Designing a minibinder against the thioesterase THEM4

The target is acyl-coenzyme A thioesterase THEM4 from Actinomycetes, possibly a single domain of the full protein.

Target sequence: MQARRSGEGVDAQHVFDKRHVGAPGIAHGGAVATVVDDLFGFLLYVVGELAVTRNLNVEYLAPVRLGVPYQCQAELAQRERRKLFMNARVKDQGGLVVVTARALFLTVDVAHFGDEGAATFDMLRRR

Starting binder, 87 residues: QNFAELLAALQAILDDDDDDDDEEKVKKLKKILKEVAKEVGDEDGKLLVKLMQIVIGSYENGKASVKEVVETIFALVRFYFIAQKFQ

Backbone model:
Amino acid sequence: MQARRSGEGVDAQHVFDKRHVGAPGIAHGGAVATVVDDLFGFLLYVVGELAVTRNLNVEYLAPVRLGVPYQCQAELAQRERRKLFMNARVKDQGGLVVVTARALFLTVDVAHFGDEGAATFDMLRRR
Amino acid sequence: QNFAELLAALQAILDDDDDDDDEEKVKKLKKILKEVAKEVGDEDGKLLVKLMQIVIGSYENGKASVKEVVETIFALVRFYFIAQKFQ
């Protein structure tokens, strides 16, 4: 999956391969959830936040087919202090939304561990 | 690489709220630190190991709770793992 910044969010194209079969020609729901989790991970990296997942909700609206390119999008919907609310969607080539997802992340403040920790994380994140 | 297993081990520590004491959780974190240190050799990996040491040290110095330490280490390892996929 190749993710790229798109405005304040991330955009990626993904093709599910046959190793992730749930039913003939259809991707297994766990494989879909893994792609969504990776997409949210990219979004956290792009916005530069350390966070842990509080919850993740994935809704499967239509079958996800193997070997077909899908457009995956995620954005930061809302920030409330340490809470990051994120949304994602997976669209087929016709623009039909086949999967939606929502997640709540809680940020971790590295500065809590002192100036050395904050400086070290700044070096890691800028690379 | 062994990062999926490392994240699973960290998640297990986070999920175990009922009966673990703080000393046992810290022992598990130190074992994970040793595994991470064996697996990483690049400059980003050295920064990750340094951060993990700083964060664990904050518990030992009485400046952070075990929960804060485990959460921070989980987030750092996940951040590193995602960054490797970006490369």

The target site spans two helical stretches, Asp37 to Val46 and His112 to Arg125, along with nearby loop and strand residues such as Ala3, Leu50, Val52 and Val108. The binder meets it mainly through its third and fourth helices.

Every structure and every verdict on binding here comes from computation, not experiment. Each design mutates the best binder so far, called the reference, and is compared with it. The starting binder is the first reference.

1. Is predicted binding lower or higher after mutating Glu43 to Ser, Val69 to Ile and Leu76 to Gln? Result: Lower, so the reference stays. In helix 4, Leu76 rests against target Leu50 and Phe121, while Gln keeps only Leu50. Ser43 loses a marginal contact with target Arg127, and Ile69, like Val, only grazes target Phe113. A polar amide may be unwelcome between two hydrophobic side chains, but the three mutations are not tested separately.

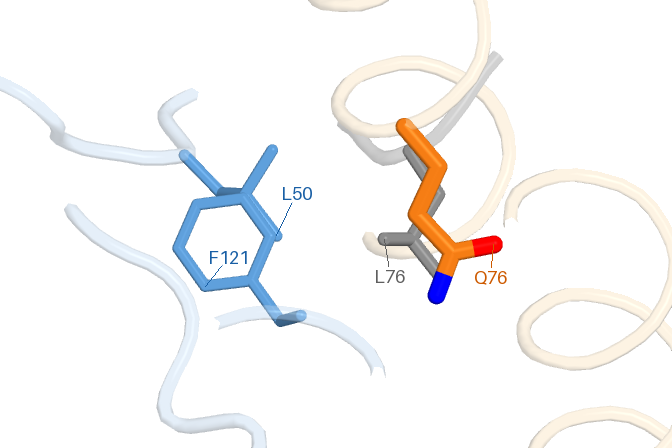
Leu76 to Gln beside target Leu50 and Phe121, with the old side chain gray, the new one orange and target residues blue. Dashes in these pictures mark polar contacts in a single prediction; only those that persist from model to model count as bonds in the text.

2. Which tag fits the predicted binding of the Lys85 to Tyr design: better, worse or tie? Result: Tie, and the mutation is not kept. At the end of helix 4, both side chains lie against target Phe42. Tyr adds hydrogen bonds to the backbone of target Met1 and Ala3, while binder Phe79 loses touch with target Leu124. Bonds to a chain end, which is often mobile, may be worth little.

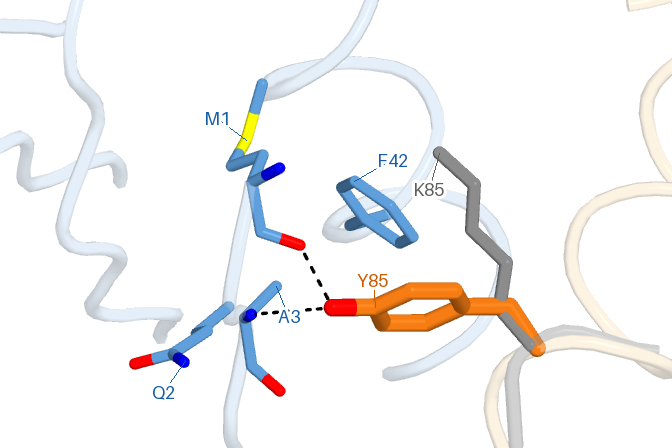
Lys85 to Tyr near target Met1, Gln2, Ala3 and Phe42, with the old binder laid onto the new pose.

3. If you tried Ala75 to Tyr and Ala83 to Phe, what would you expect for modelled binding? Result: A decline, so neither is kept. Both sit in helix 4. Ala75 touches target Leu50, and Tyr extends to Ala51 and Val52. Phe83 keeps the alanine's contact with target Tyr45 and adds Arg127. New hydrogen bonds appear elsewhere too, so the contacts do not explain the loss. One or both rings may be too bulky for the helix to sit comfortably.

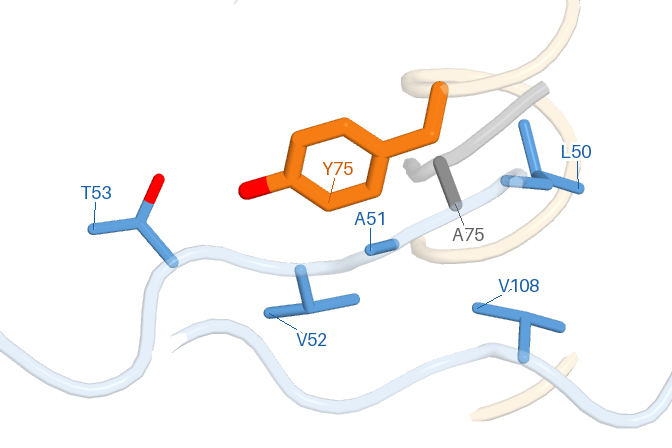
Ala75 to Tyr with target Leu50, Ala51, Val52, Thr53 and Val108.

4. Do Asp44 to Gln and Phe86 to Leu compromise predicted binding? Result: They don't; they strengthen it, and this design becomes the reference. In helix 3, Asp44 touches target Leu124 and forms a salt bridge with Arg127. Gln gives up Arg127 but hydrogen-bonds to the backbone of Leu124, something its amide can do as a donor. In the binder's tail, Leu86 keeps the phenylalanine's contacts with target Phe42 and Tyr45 but drops Ala3. Either mutation could account for the gain.

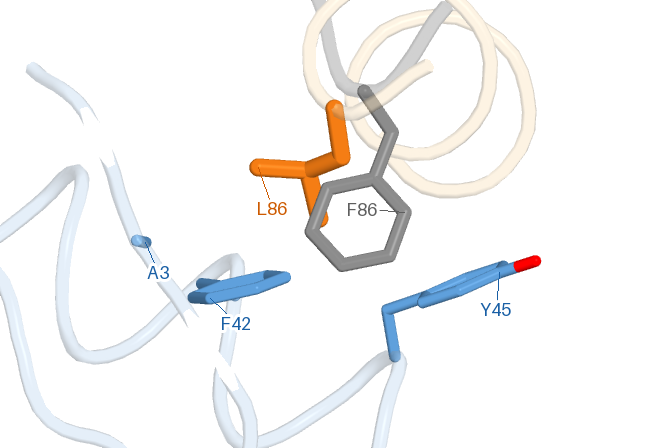
Phe86 to Leu with target Ala3, Phe42 and Tyr45.

5. What do Leu76 to Phe and Phe79 to Trp do to predicted affinity? Result: They reduce it, and the reference stands. Phe76 retains target Leu50 and Phe121 and adds Val110. One turn along helix 4, Phe79 lies among target Tyr45, Leu50, Phe121 and Arg125. Trp loses Leu50 and reaches Gly48, Glu49 and Leu124. Enlarging two neighbours at once may overfill this part of the interface.

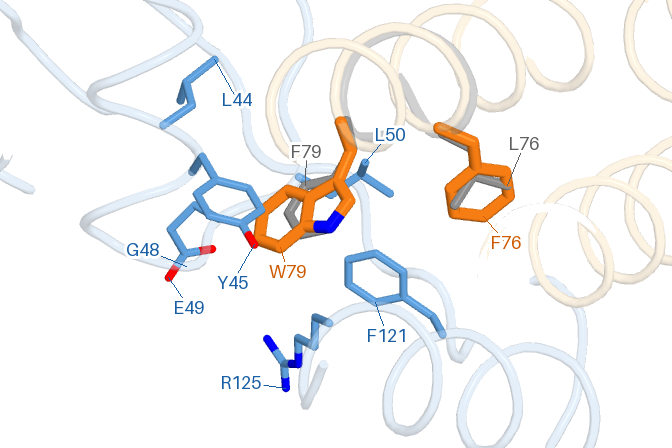
Phe79 to Trp and Leu76 to Phe amid target Leu44, Tyr45, Gly48, Glu49, Leu50, Phe121 and Arg125.

6. Is computed binding lower or higher after Ala9 to Gln? Result: Neither; it is essentially the same, and Ala stays. Position 9 is in helix 1, and neither side chain makes lasting contact with the target. Small shifts elsewhere, such as binder Gln44 touching target Arg127, make no evident difference.

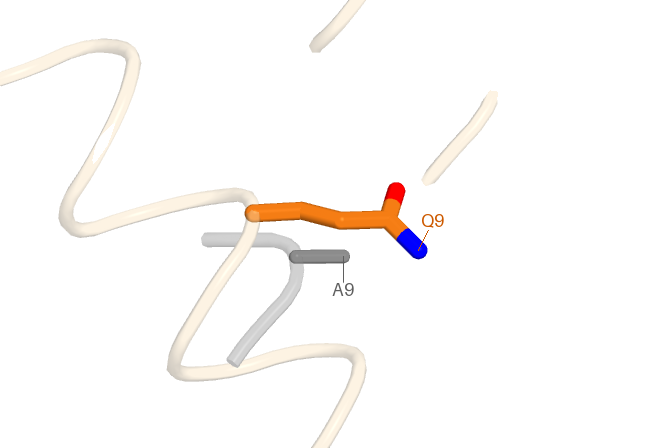
Ala9 to Gln, with no target residue close enough to be drawn.

7. Would you tag Glu68 to Phe as better, worse or a tie for predicted binding? Result: Tie, so Glu stays. In helix 4, Glu68 leans on target His112, whereas Phe contacts Val108 and Phe113. The ring finds suitably hydrophobic partners, but binder Ala64 loses target Phe113 and binder Phe79 loses target Leu50. The gains and losses may simply cancel.

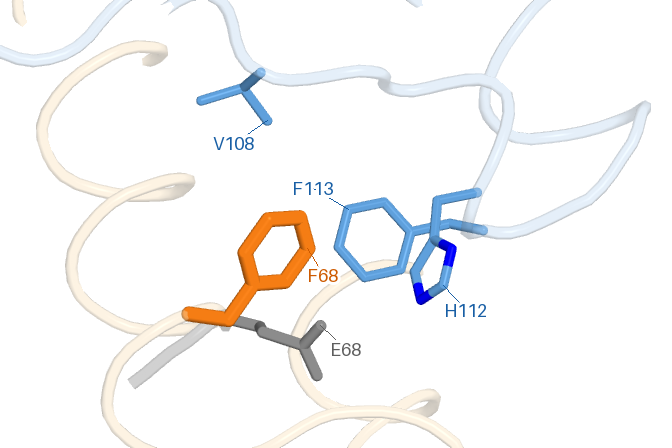
Glu68 to Phe with target Val108, His112 and Phe113.

8. If you tried Ala83 to Gly, what would you anticipate for modelled binding? Result: Essentially no change, and the reference stays. The alanine's methyl group sits against target Tyr45, which Gly hardly reaches, while binder Leu86 picks up target Ala3. That methyl contact appears to be dispensable.

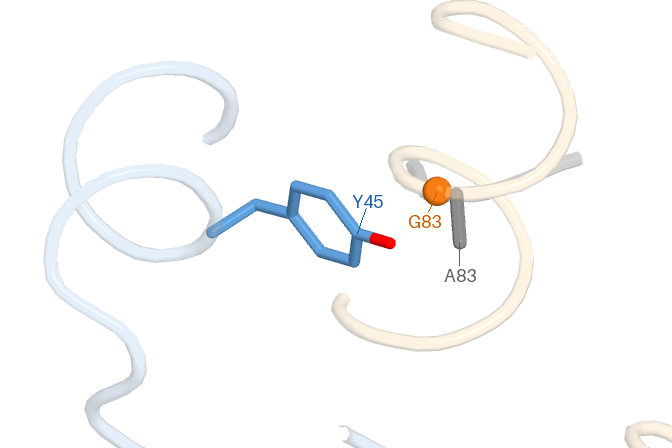
Ala83 to Gly beside target Tyr45.

9. Do Glu5 to Asp, Leu76 to Ala and Ile82 to Ala compromise predicted binding? Result: No, they strengthen it, and all three enter the new reference. Position 5, in helix 1, has no lasting target contact either way. Ala76 only brushes target Leu50 and Leu124, where Leu pressed on Leu50 and Phe121. Ala82 keeps target Phe42 and Tyr45 but releases Gly41.

Elsewhere in helix 4, Ala75 gains target Ala51, Arg78 gains target Gly41 and Phe79 gains target Glu49, while helix 3 loses some contact. Smaller side chains may let helix 4 settle closer. That would fit the declines in designs carrying Gln or Phe at 76, though no design isolates the position.

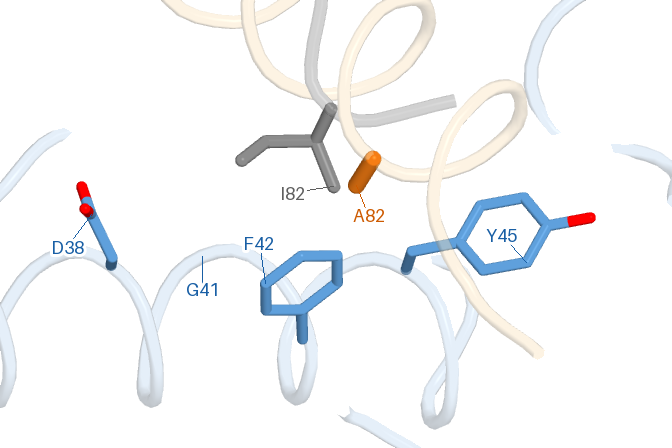
Ile82 to Ala with target Asp38, Gly41, Phe42 and Tyr45.

10. What does Ala64 to Ser do to predicted affinity? Result: It leaves it about the same, and is not adopted. In the loop between helices 3 and 4, Ala64 just skims target His112 and Phe113. The serine hydroxyl forms a hydrogen bond with His112, but a bond at the edge of the site may do little more than replace one with water.

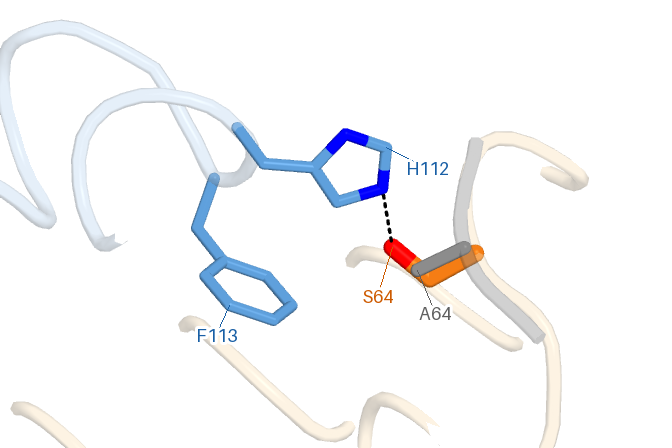
Ala64 to Ser beside target His112 and Phe113.

11. Is predicted binding lower or higher after Thr72 to Gln and Arg78 to Lys? Result: Much lower, and the reference holds. Both are in helix 4. Gln72 touches target Val108 and Phe113, as Thr does. Lys78 preserves the arginine's salt bridge with target Asp37 and adds a hydrogen bond to its backbone, but loses Gly41. Such modest changes hardly explain so large a drop. The shape of Arg's flat guanidinium group may matter, or the longer, polar Gln may fit poorly against hydrophobic partners.

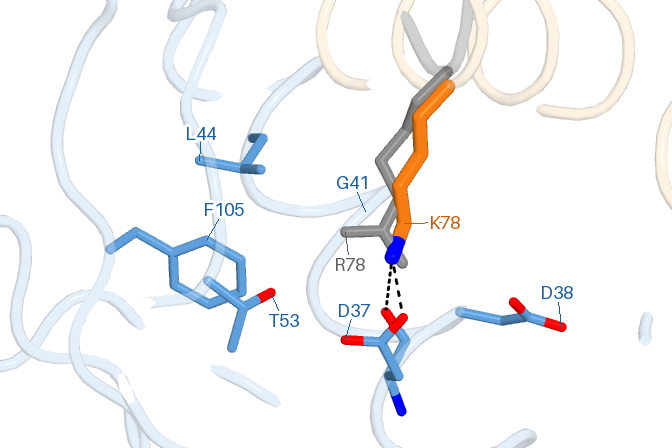
Arg78 to Lys with target Asp37, Asp38, Gly41, Leu44, Thr53 and Phe105.

12. How would you tag the predicted binding of Lys85 to Arg: better, worse or tie? Result: Better, and this becomes the reference. Arg keeps the lysine's contact with target Phe42 and adds a salt bridge to target Asp38. Its longer reach probably allows a pairing that neither Lys nor Tyr makes. As the only mutation in this design, it can take the credit.

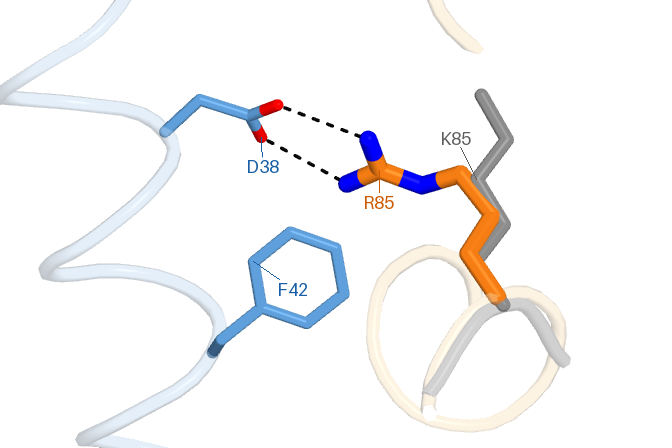
Lys85 to Arg with target Asp38 and Phe42.

13. If you tried Leu48 to Val and Glu68 to Trp, what would you expect for computed binding? Result: A decline, so both are dropped. In helix 3, Val48 makes firmer contact with target Leu124 than Leu does. Trp68 trades the glutamate's hydrogen bond with target His112 for one to the backbone of Asp109, still touching His112 and adding Phe113. Helix 3 contacts also shift, with Leu51 leaving target Thr120. Since Phe at 68 ties, a ring there is not necessarily harmful; Trp's extra bulk or Val's weaker preference for helices could be responsible.

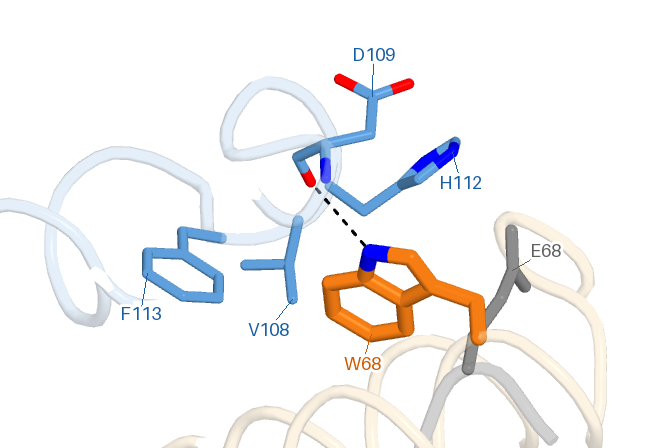
Glu68 to Trp with target Val108, Asp109, His112 and Phe113.

14. Do Lys50 to Val, Arg78 to Pro and Leu86 to Glu compromise predicted binding? Result: Yes, severely, and the reference is unchanged. Val50, in helix 3, keeps target Thr120 but loses the salt bridge to Glu116. Pro78 loses both target Asp37 and Gly41, and proline tends to disrupt helices. Glu86 forms salt bridges with target Arg5 and Arg127 and a hydrogen bond with Tyr45, but leaves Ala3 and Arg4. Binder Arg85 also comes away from target Phe42. Both designs that replace Arg78 fall sharply, which points to that residue without proving its role.

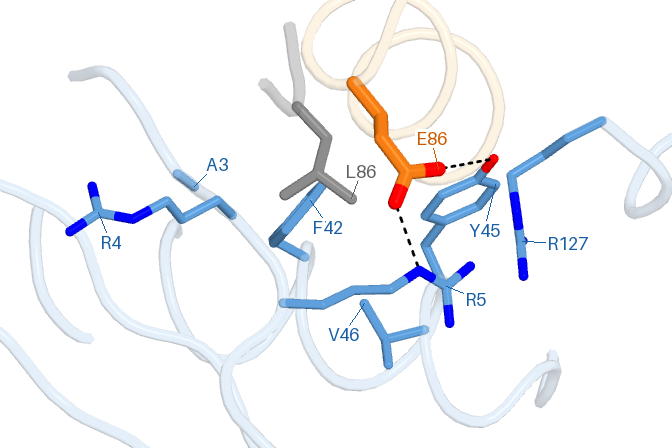
Leu86 to Glu with target Ala3, Arg4, Arg5, Phe42, Tyr45, Val46 and Arg127.

15. What does Leu48 to Glu do to predicted affinity? Result: It reduces it, so Leu stays. Glu lies against target Leu124, which Leu only grazes, but its charge finds no partner on the target. As in the design with Val48, binder Leu51 loses target Thr120. Perhaps Leu48 helps hold helix 3 in position, which would fit both declines.

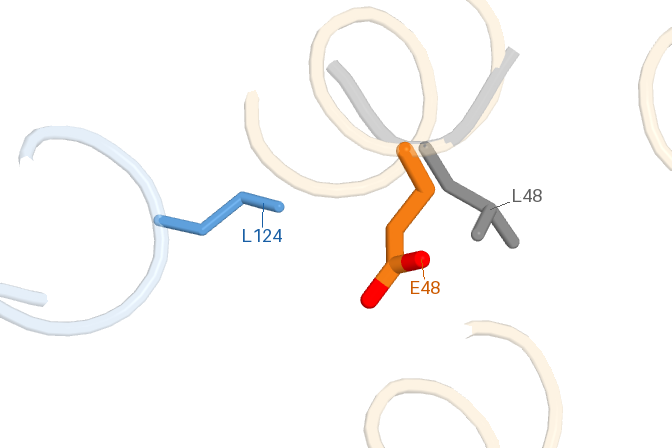
Leu48 to Glu beside target Leu124.

16. Is modelled binding lower or higher after Ala64 to Ser, now in a reference carrying Arg85? Result: Neither; it is essentially the same, and Ala stays. Ser again turns a faint contact into a hydrogen bond with target His112, while binder Glu68 loses its own bond to that residue. One partner seems to substitute for the other.

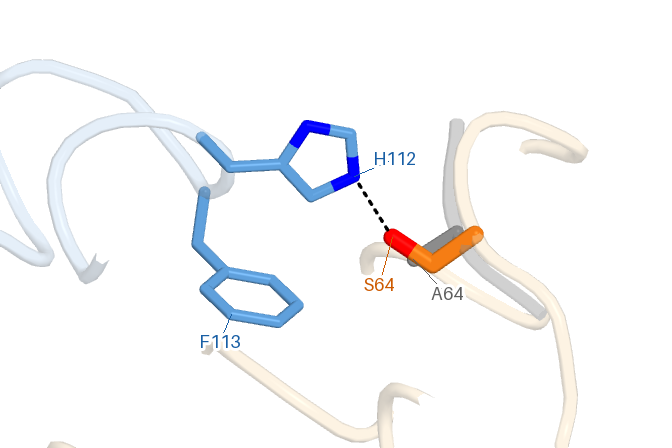
Ala64 to Ser with target His112 and Phe113.

17. Which tag suits predicted binding after Leu47 to Arg and Ala83 to Ser: better, worse or tie? Result: Tie, and neither is kept. In helix 3, Arg47 retains the leucine's contacts with target Met123 and Leu124, plausibly through its long hydrocarbon stem, and hydrogen-bonds to the backbone of Met123. Ser83 touches target Tyr45 as Ala does. Binder Lys63 loses its backbone hydrogen bond to target His112, which may offset any gain.

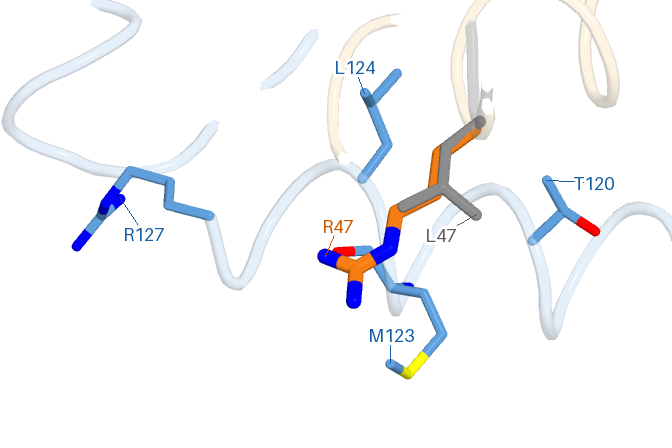
Leu47 to Arg with target Thr120, Met123, Leu124 and Arg127.

The best binder overall is design 12, which carries Glu5 to Asp, Asp44 to Gln, Leu76 to Ala, Ile82 to Ala, Lys85 to Arg and Phe86 to Leu. Its predicted binding is far better than that of the starting binder, and its interface is modelled with confidence.

Final binder: QNFADLLAALQAILDDDDDDDDEEKVKKLKKILKEVAKEVGDEQGKLLVKLMQIVIGSYENGKASVKEVVETIFAAVRFYFAAQRLQ

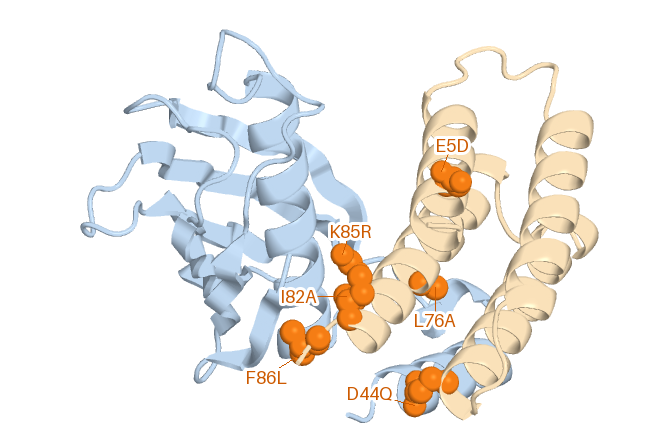
The final complex, with the target pale blue, the binder pale orange and side chains that differ from the start shown as orange spheres.

What does this target want from a binder? The predictions favor a helix 4 with arginines at 78 and 85, paired with target Asp37 and Asp38. The evidence is direct for Arg85 and circumstantial for Arg78. They also favor Phe79 against target Tyr45 and Leu50, surrounded by small side chains at 75, 76, 82 and 83, with Thr72 on target Val108 and Phe113 and Leu86 on target Phe42 and Tyr45. Most of these preferences rest on combined mutations.

In helix 3, the favored design places Gln44, Leu47, Leu51, Ile54, Val55 and Ser58 along the target helix from Phe113 to Leu124, with Lys50 paired to target Glu116 and Leu retained at 48. The predictions argue against a negative charge at 48 and, less directly, against replacing Arg78 or crowding the middle of helix 4 with larger rings. Extra hydrogen bonds at the edge of the site, as from Ser64 or Tyr85, bring no predicted gain by themselves.